The starting design is a nanobody that sits against a helix of its target, the Streptomyces UPF0145 protein SAMN05444716_10488 (possibly one domain of it).

Target sequence: MDIEDFGGGPSAEAEVLVVTTDDVPGRRVARVVGEVFGLTVRSRNLGSQIGSGIKSMFGGELRGLSKTLAETRAQAVERLIEQARARGANAVLAMRYEVSTADFGTEVCAYGTAVVLVDADS

Starting nanobody: EVQLQASGGGLVQAGGSLRLSCAASGSILFILGTAWYRQSPGKERELVAKSHFDDKDYADSVKGRFTISNDAAKNTVDLQMNSLKPEDTAVYYCNALFLVRRGGALRMLDVWGQGTQVTVSS

A model of the two together, with the target as the first chain:
Amino acid sequence: MDIEDFGGGPSAEAEVLVVTTDDVPGRRVARVVGEVFGLTVRSRNLGSQIGSGIKSMFGGELRGLSKTLAETRAQAVERLIEQARARGANAVLAMRYEVSTADFGTEVCAYGTAVVLVDADS
Amino acid sequence: EVQLQASGGGLVQAGGSLRLSCAASGSILFILGTAWYRQSPGKERELVAKSHFDDKDYADSVKGRFTISNDAAKNTVDLQMNSLKPEDTAVYYCNALFLVRRGGALRMLDVWGQGTQVTVSS
């Protein structure tokens, strides 16, 4: 899926907000849309993969891998939001990450419950 | 509020170089994507360069001459323009898609910077 032109209006907020809680203060769930997820797999260079294994044997932080994980998580969230928006949701509740390492690289799934929130009358 | 401030435009001789920089201000978690657009008098705004994670794309007319880059440490979106031609004369606009935290929630923001004039004399 290609990212289209970013040009909406200046400072346009995305329609979808994402939280790790079951609710958002001041809002109530008017409709549950369903489970949504964003999945990203990022590979490592063969040389970097070999080097990372050696560094792990001697301890210490693997800064190249840490950067890759941060990028993978961010793209997973982007994909999660796009799926929620495409299904007519304006929020994702109880968002969580599932992270796994496979032979080909790092896999991150961001998942949660897509809903339509409305203002709670007070 | 997240804002983009473009700089680096000016007058340059054909064959010369300029570096445009677009500085982000405000609380940003991650830069998801970046782009530079340009608009010449009497023409529609056109995409010049786009970056989304590892993916970069350039207009055919600037390939090999222009390079888009991000510096997450500086929160900048840069466009290095080499071998400039009079036809590159235009107002250049930066655009970015951010992941932000606002009110405890994650959101995506699509932000445009103000234009900066680039004039290439023969």

Numbering is sequential along each chain, not by an antibody scheme. The binder's CDR1 and CDR2 loops meet the target helix around Glu71, Ala74 and Glu78, while CDR3 reaches the target's N-terminal loop and the strand holding Leu17 and Val18. All structures and outcomes here come from computation, not from the laboratory. Each round makes substitutions in the best binder so far, called the reference.

## Round 1

Problem: Does the R107W, M108L, L109W variant retain less predicted affinity than the reference?

Solution: Yes, far less. In CDR3, Trp107 rests on the target's Glu15, Val16 and Leu17 but lacks arginine's salt bridge to Glu13. Leu108 loses a backbone hydrogen bond to target Ala14, and Trp109 shifts from target Glu13 to Ile3. Two bulky rings may displace the loop.

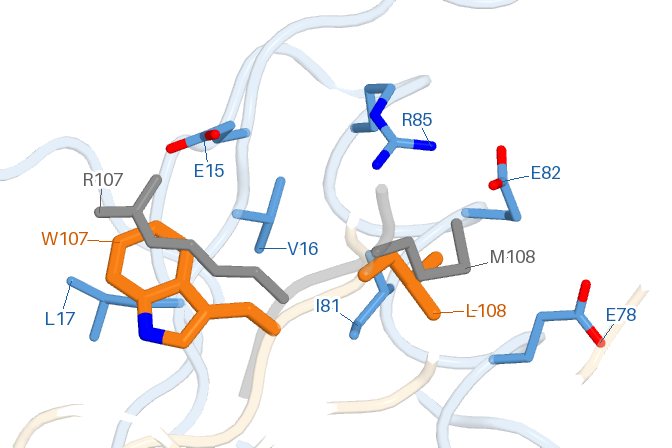
R107W and M108L near target Glu15, Leu17, Glu78 and Ile81, with old side chains gray, new ones orange and target residues blue. Throughout, dashed lines are the polar contacts of just the one model drawn; the text follows the consensus of the predictions, so the two can differ.

## Round 2

Problem: Following K50A, N95R, L97F and L106H, how does predicted binding compare with the reference?

Solution: It is far worse, and no reliable pose emerges. The original residues touch the target at Ile3 (position 50), Phe6 (95 and 97) and the Val18 backbone (106). Disturbing several anchors together may be too much.

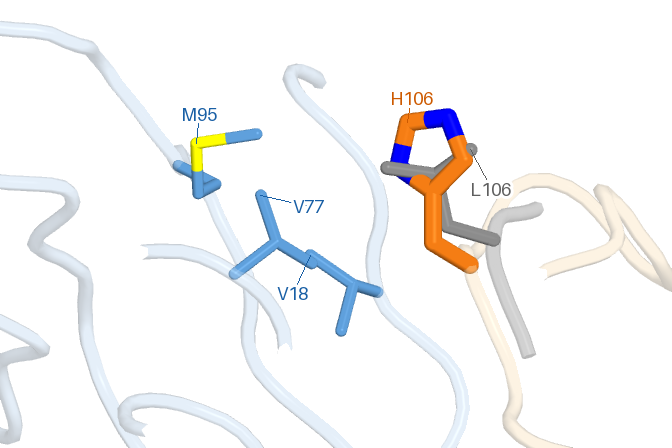
L106H, laid onto the earlier pose, near target Val18, Val77 and Met95.

## Round 3

Problem: What happens to predicted affinity when F30Y, L97K and D110Y are introduced?

Solution: It rises. Tyr30 keeps its packing and adds a hydrogen bond to target Glu71. Lys97 still touches target Phe6 and forms salt bridges with Glu78 and Glu82, so a positive charge plausibly suits this acidic stretch. Tyr110 exchanges contacts with target Phe6 and Gly7 for a backbone hydrogen bond to Ala12. All three carry forward.

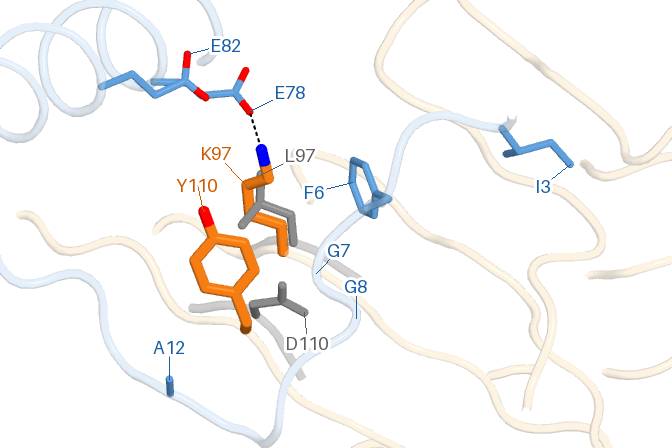
D110Y and L97K near target Phe6, Ala12, Glu78 and Glu82.

## Round 4

Problem: Does the Y30F, L32Q, F53V, D54N variant retain less predicted affinity than the reference?

Solution: Yes, much less. Phe30 cannot hydrogen-bond to target Glu71, though Gln32 gains such bonds to Ala74 and Glu78. In CDR2, Phe53 covers the target's Arg42, Glu71, Ala74 and Gln75, whereas Val53 reaches only Gln75. Neutral Asn54 forfeits the salt bridge to target Arg42. These losses seem to outweigh the new bonds.

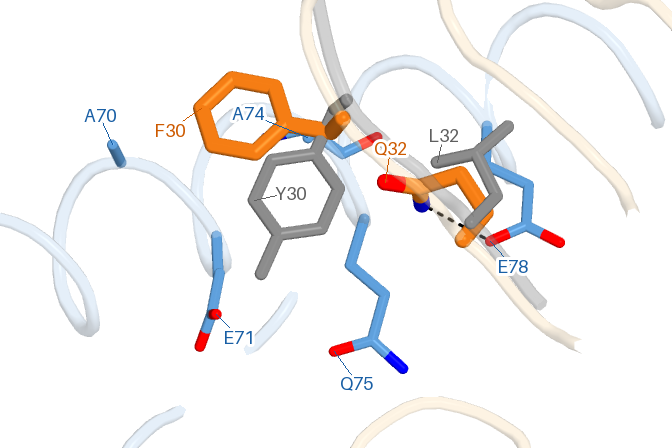
Y30F and L32Q near target Glu71, Ala74 and Glu78.

## Round 5

Problem: Following T34S, F53V and L106P, how does predicted binding compare with the reference?

Solution: It is much worse, with no trustworthy pose. Thr34 only grazes target Phe6, so the likelier causes are the missing Phe53 ring and Pro106, whose lack of an amide hydrogen could spoil backbone pairing with target Val18.

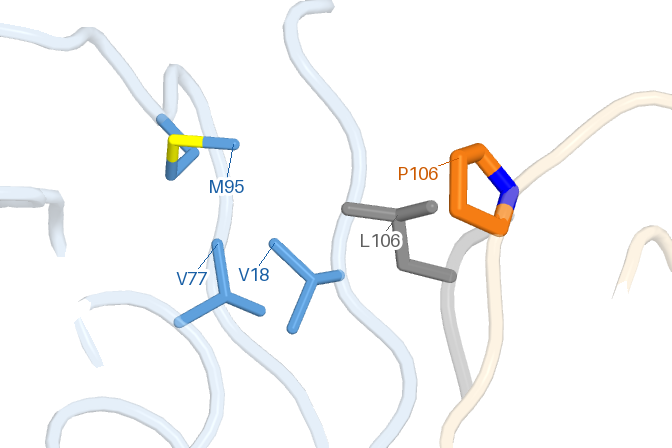
L106P, laid onto the earlier pose, near target Val18, Val77 and Met95.

## Round 6

Problem: What happens to predicted affinity with K50H, L109K and Y110M?

Solution: It falls. Position 50 moves from target Phe6 to Ile3, and Lys109 gives up leucine's packing on Glu13. Met110 touches target Phe6 but loses the backbone bond to Ala12. The grip on the N-terminal loop may loosen.

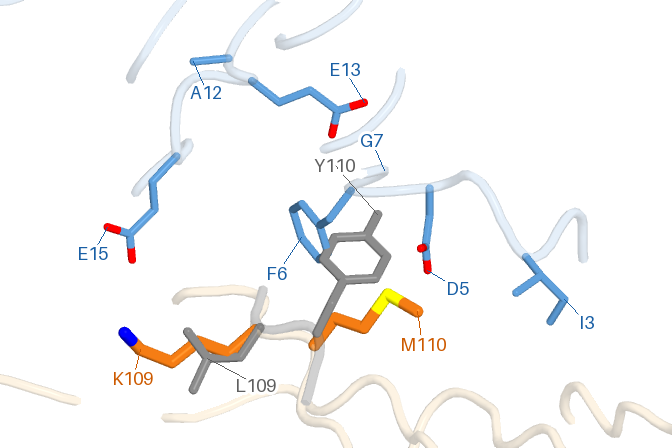
Y110M and L109K near target Phe6, Ala12, Glu13 and Glu15.

## Round 7

Problem: Does the F53L, Y58D, N95R, L109P variant retain less predicted affinity than the reference?

Solution: Yes, it retains less. Leu53 keeps the target's Glu71 and Gln75 but misses Arg42 and Ala74, suggesting that a flat ring fits better. Asp58 merely brushes target Ile3, and Pro109 loses contact with Glu13. Arg95 gains packing on target Phe6 and a salt bridge to Glu13, apparently without compensating.

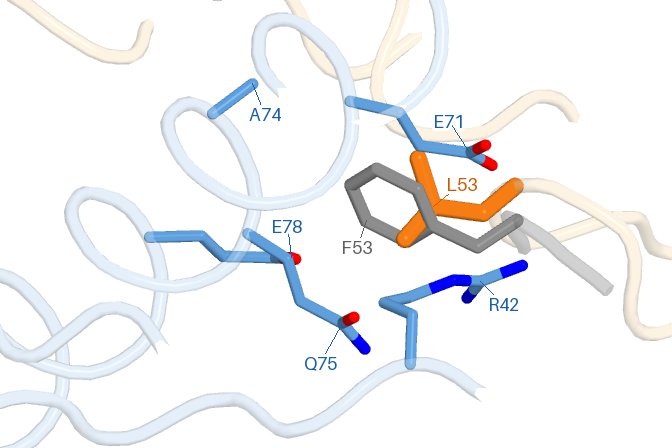
F53L near target Arg42, Glu71, Ala74 and Gln75.

## Round 8

Problem: Following Y58F, L99Q, G104S and L106M, how does predicted binding compare with the reference?

Solution: It is far worse. Leu99 lies on the target's nonpolar Ala74 and Val77, which polar Gln99 hardly reaches. Met106 keeps the backbone bond to target Val18 but leaves Val77. Positions 58 and 104 contribute little contact either way, so exposing this hydrophobic patch is a plausible cause.

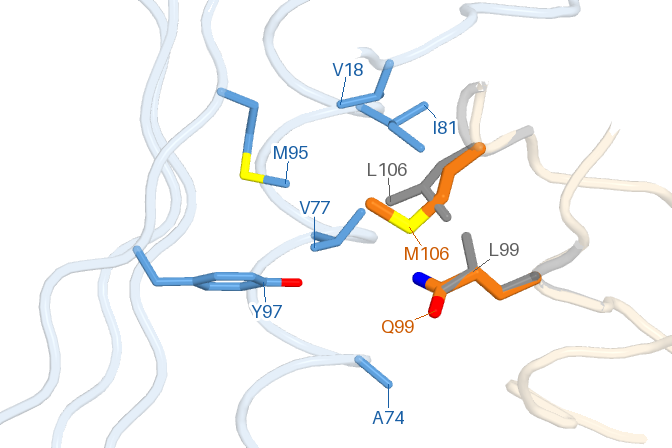
L106M and L99Q near target Val18, Ala74 and Val77.

## Round 9

Problem: What happens to predicted affinity with H52Y, F53H, N95I and K97W?

Solution: It drops sharply, and the pose is uncertain. In the reference, His52 and Lys97 both bond to target Glu78, while Phe53 covers the neighboring helix surface. Replacing all three probably undermines the hold on the helix.

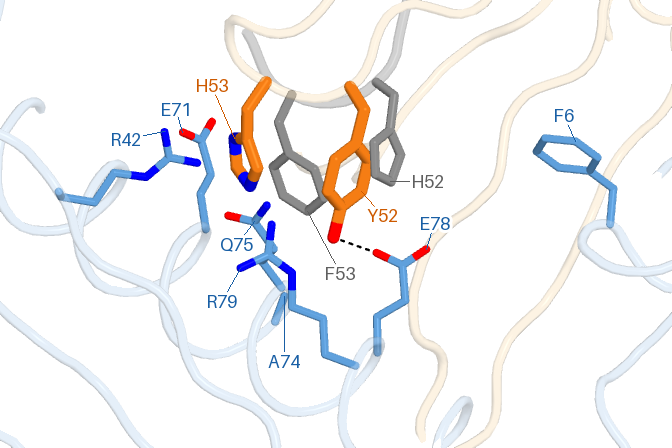
F53H and H52Y near target Arg42, Glu71, Gln75 and Glu78.

## Round 10

Problem: Does the L29D, Y58E, L109I variant retain less predicted affinity than the reference?

Solution: No, it holds more. Asp29, like the leucine, has no lasting contact, Glu58 grazes target Ile3, and Ile109 leaves Glu13 to skim Glu15. Binder Arg107 switches its salt bridge from target Glu13 to Glu15, and binder Tyr30 loses its hydrogen bond. These contacts do not readily explain the gain. All three substitutions carry forward.

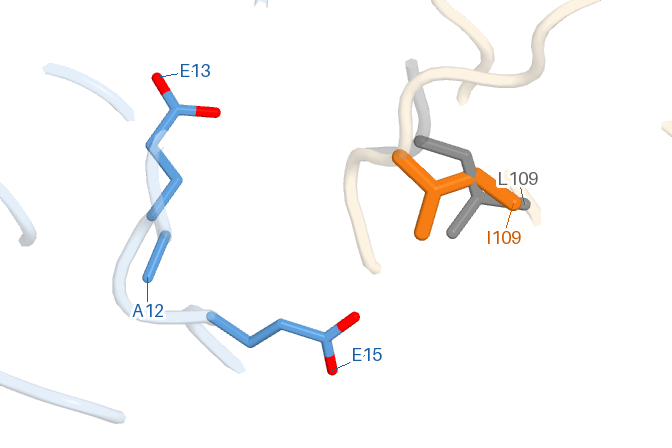
L109I near target Ala12, Glu13 and Glu15.

## Round 11

Problem: Following T34S, R107Y, M108T and Y110H, how does predicted binding compare with the reference?

Solution: It is comparable, so the reference stays. Tyr107 trades the salt bridge to target Glu15 for packing on Glu15 and Leu17. Thr108 trades packing on target Glu78 and Ile81 for a hydrogen bond to Arg85. His110 keeps target Phe6 and adds Glu13 but leaves Gly7 and Gly8, while Ser34 changes little. Gains and losses may cancel.

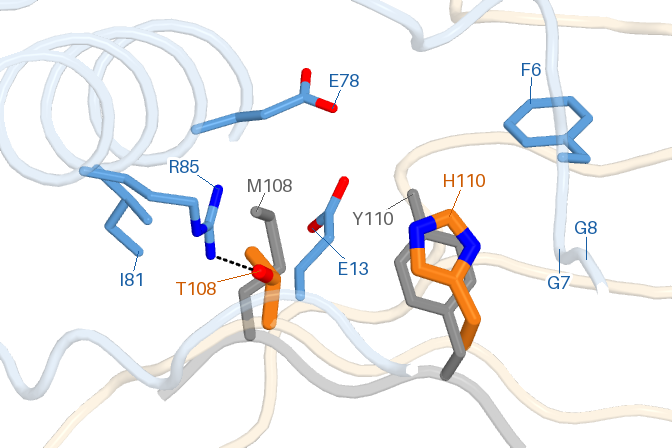
Y110H and M108T near target Phe6, Glu13, Ile81 and Arg85.

## Round 12

Problem: What happens to predicted affinity with L32P, F53N and A96S?

Solution: It falls steeply. Pro32 loses target Ala74, and Ser96 loses a faint touch on Phe6. Asn53 hydrogen-bonds to target Glu78 but keeps only Gln75 of the ring's partners, and binder Asp54 parts from target Arg42. Again, a new hydrogen bond seems a poor exchange for broad packing.

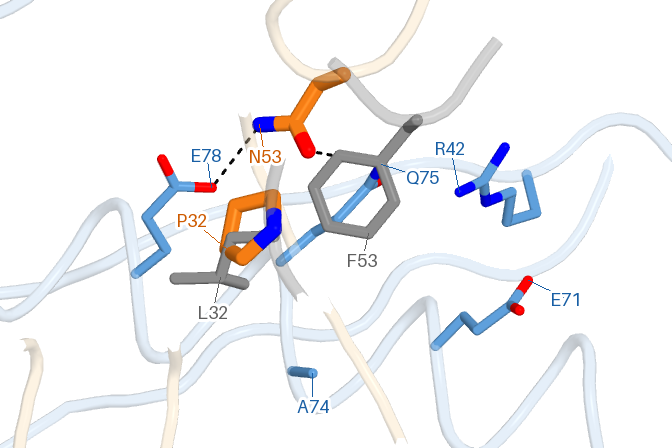
F53N and L32P near target Arg42, Ala74, Gln75 and Glu78.

## Round 13

Problem: Does the T34S, R101L, R107L, M108T variant retain less predicted affinity than the reference?

Solution: No, it holds more. Leu107 replaces a salt bridge with packing on target Glu15 and Leu17, and Thr108 again bonds to Arg85. Positions 34 and 101 make little or no contact. Round 11 shares T34S and M108T, so the difference presumably lies in Leu101, Leu107 or keeping Tyr110. All four substitutions carry forward.

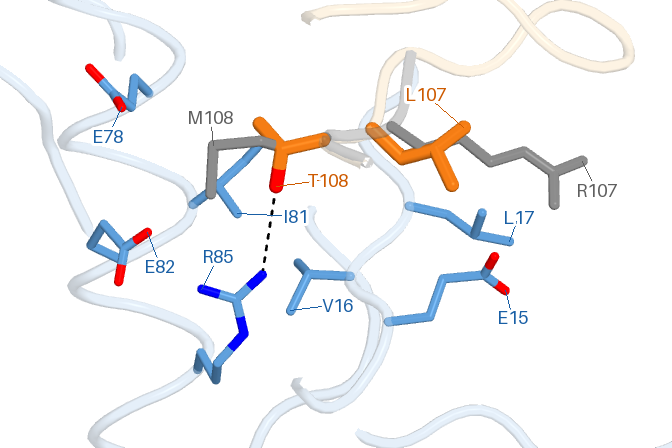
R107L and M108T near target Glu15, Leu17 and Arg85.

## Round 14

Problem: Following K50V, D57I and G104V, how does predicted binding compare with the reference?

Solution: It is much worse. Val50 and Ile57 add packing at the target's N-terminus, and Val104 remains peripheral. However, Lys50's hydrogen bond to the target Glu4 backbone disappears, as do the reference's links from binder Tyr37 to target Asp5 and binder Asp29 to target Arg73. This acidic terminus may need polar partners.

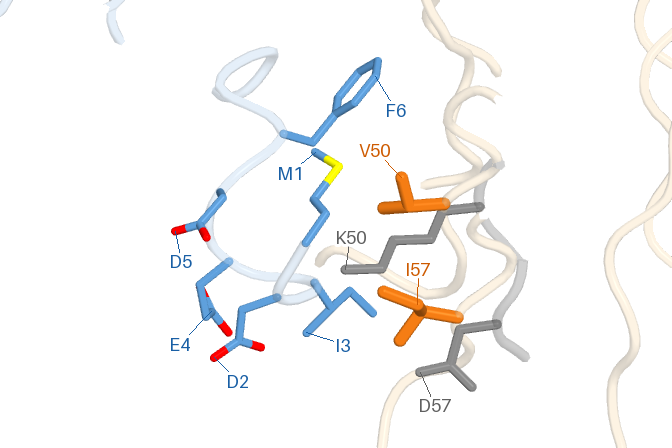
K50V and D57I near target Met1, Asp2, Ile3 and Glu4.

## Round 15

Problem: What happens to predicted affinity with D29R, L107Y and Y110H?

Solution: It falls a long way. Arg29 puts a positive charge beside target Arg73, where aspartate forms a salt bridge. Tyr107 keeps leucine's partners, and His110 leaves target Gly7 and Gly8. Both appear in round 11 without an overall penalty, making repulsion the leading suspect.

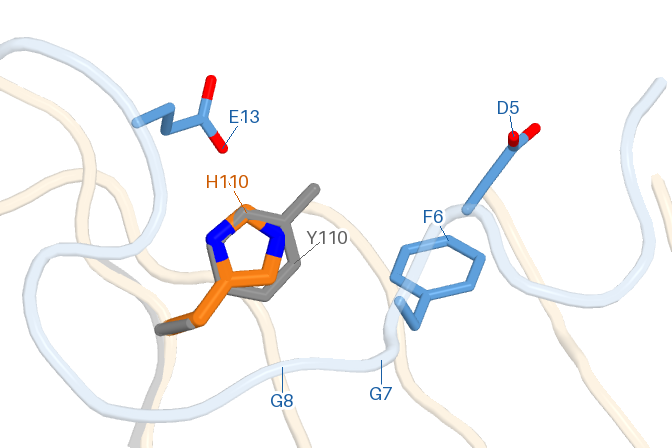
Y110H near target Phe6, Gly7, Gly8 and Glu13.

## Round 16

Problem: Does the S34L, K97H, L99M variant retain less predicted affinity than the reference?

Solution: Yes, far less, and no dependable pose forms. Short, mostly neutral histidine is unlikely to preserve Lys97's salt bridges to target Glu78 and Glu82. Leu34 adds bulk near target Phe6, and Met99 may fit Ala74 and Val77 less snugly.

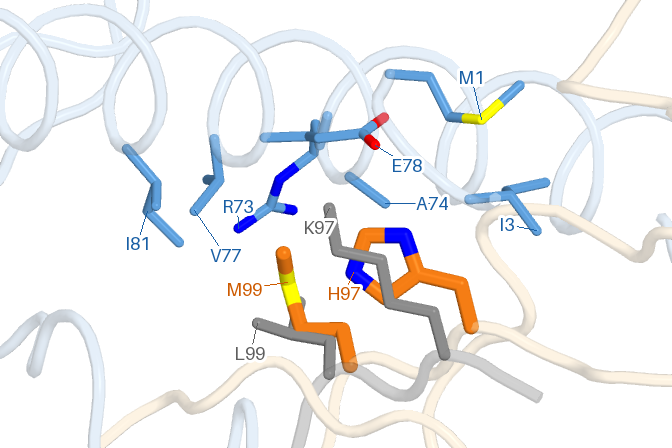
L99M and K97H near target Ala74, Val77 and Glu78.

## Round 17

Problem: Following S34F, D54S and A59V, how does predicted binding compare with the reference?

Solution: It is far worse. Val59 gains packing on target Asp2 and Ile3, and Phe34 still only grazes Phe6. Ser54 drops the salt bridge to target Arg42, and binder Asp29 loses Arg73, suggesting a weakened hold around the helix.

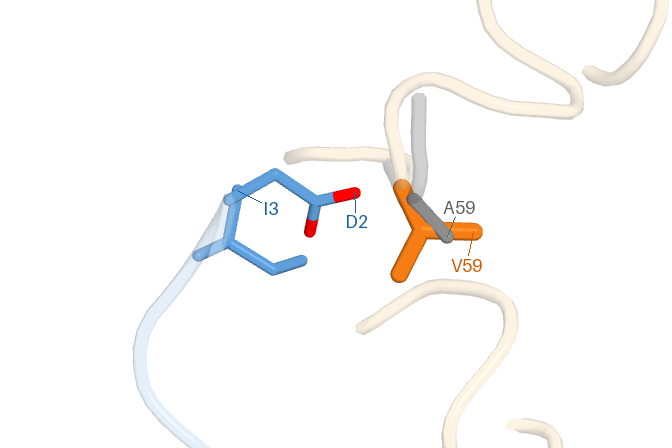
A59V near target Asp2 and Ile3, with the old binder laid onto the new pose.

## What this target favors

The best design comes from round 13 and includes the substitutions of rounds 3 and 10. It has a confidently modelled interface and is predicted to bind far better than the start.

Final nanobody: EVQLQASGGGLVQAGGSLRLSCAASGSIDYILGSAWYRQSPGKERELVAKSHFDDKDEADSVKGRFTISNDAAKNTVDLQMNSLKPEDTAVYYCNAKFLVLRGGALLTIYVWGQGTQVTVSS

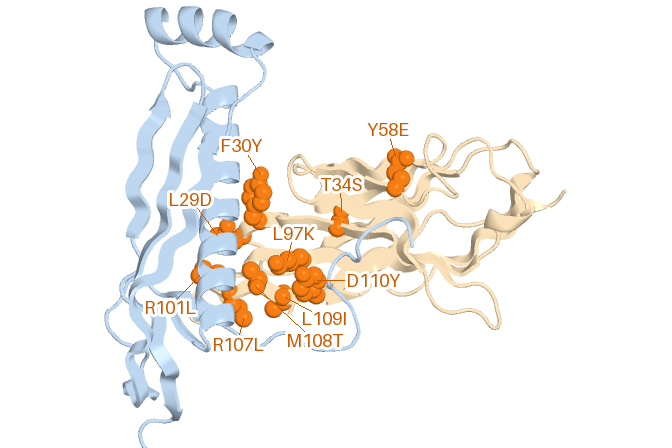
The final complex, with the target pale blue, the binder pale orange and side chains that differ from the start as orange spheres.

No substitution is tested alone, so individual roles remain inferences. On the target helix, the predictions favor nonpolar cover from binder Tyr30, Leu32, Phe53 and Leu99, with His52 bonding to target Glu78. Around that patch they favor complementary charges: binder Lys97 against Glu78 and Glu82, Asp54 against Arg42, and Asp29 against Arg73.

Along the target strand, they favor binder Leu106 pairing with Val18 and Leu107 lying on Leu17, while Thr108 reaches Arg85 on the helix. The target's N-terminal loop appears to suit binder Tyr110 over Phe6 to Gly8, with polar support from Lys50 and Tyr37.

The predictions disfavor replacing binder Phe53, removing those charge pairs, putting a positive charge at 29, crowding CDR3 with tryptophans, and trading nonpolar cover on the helix for new hydrogen bonds.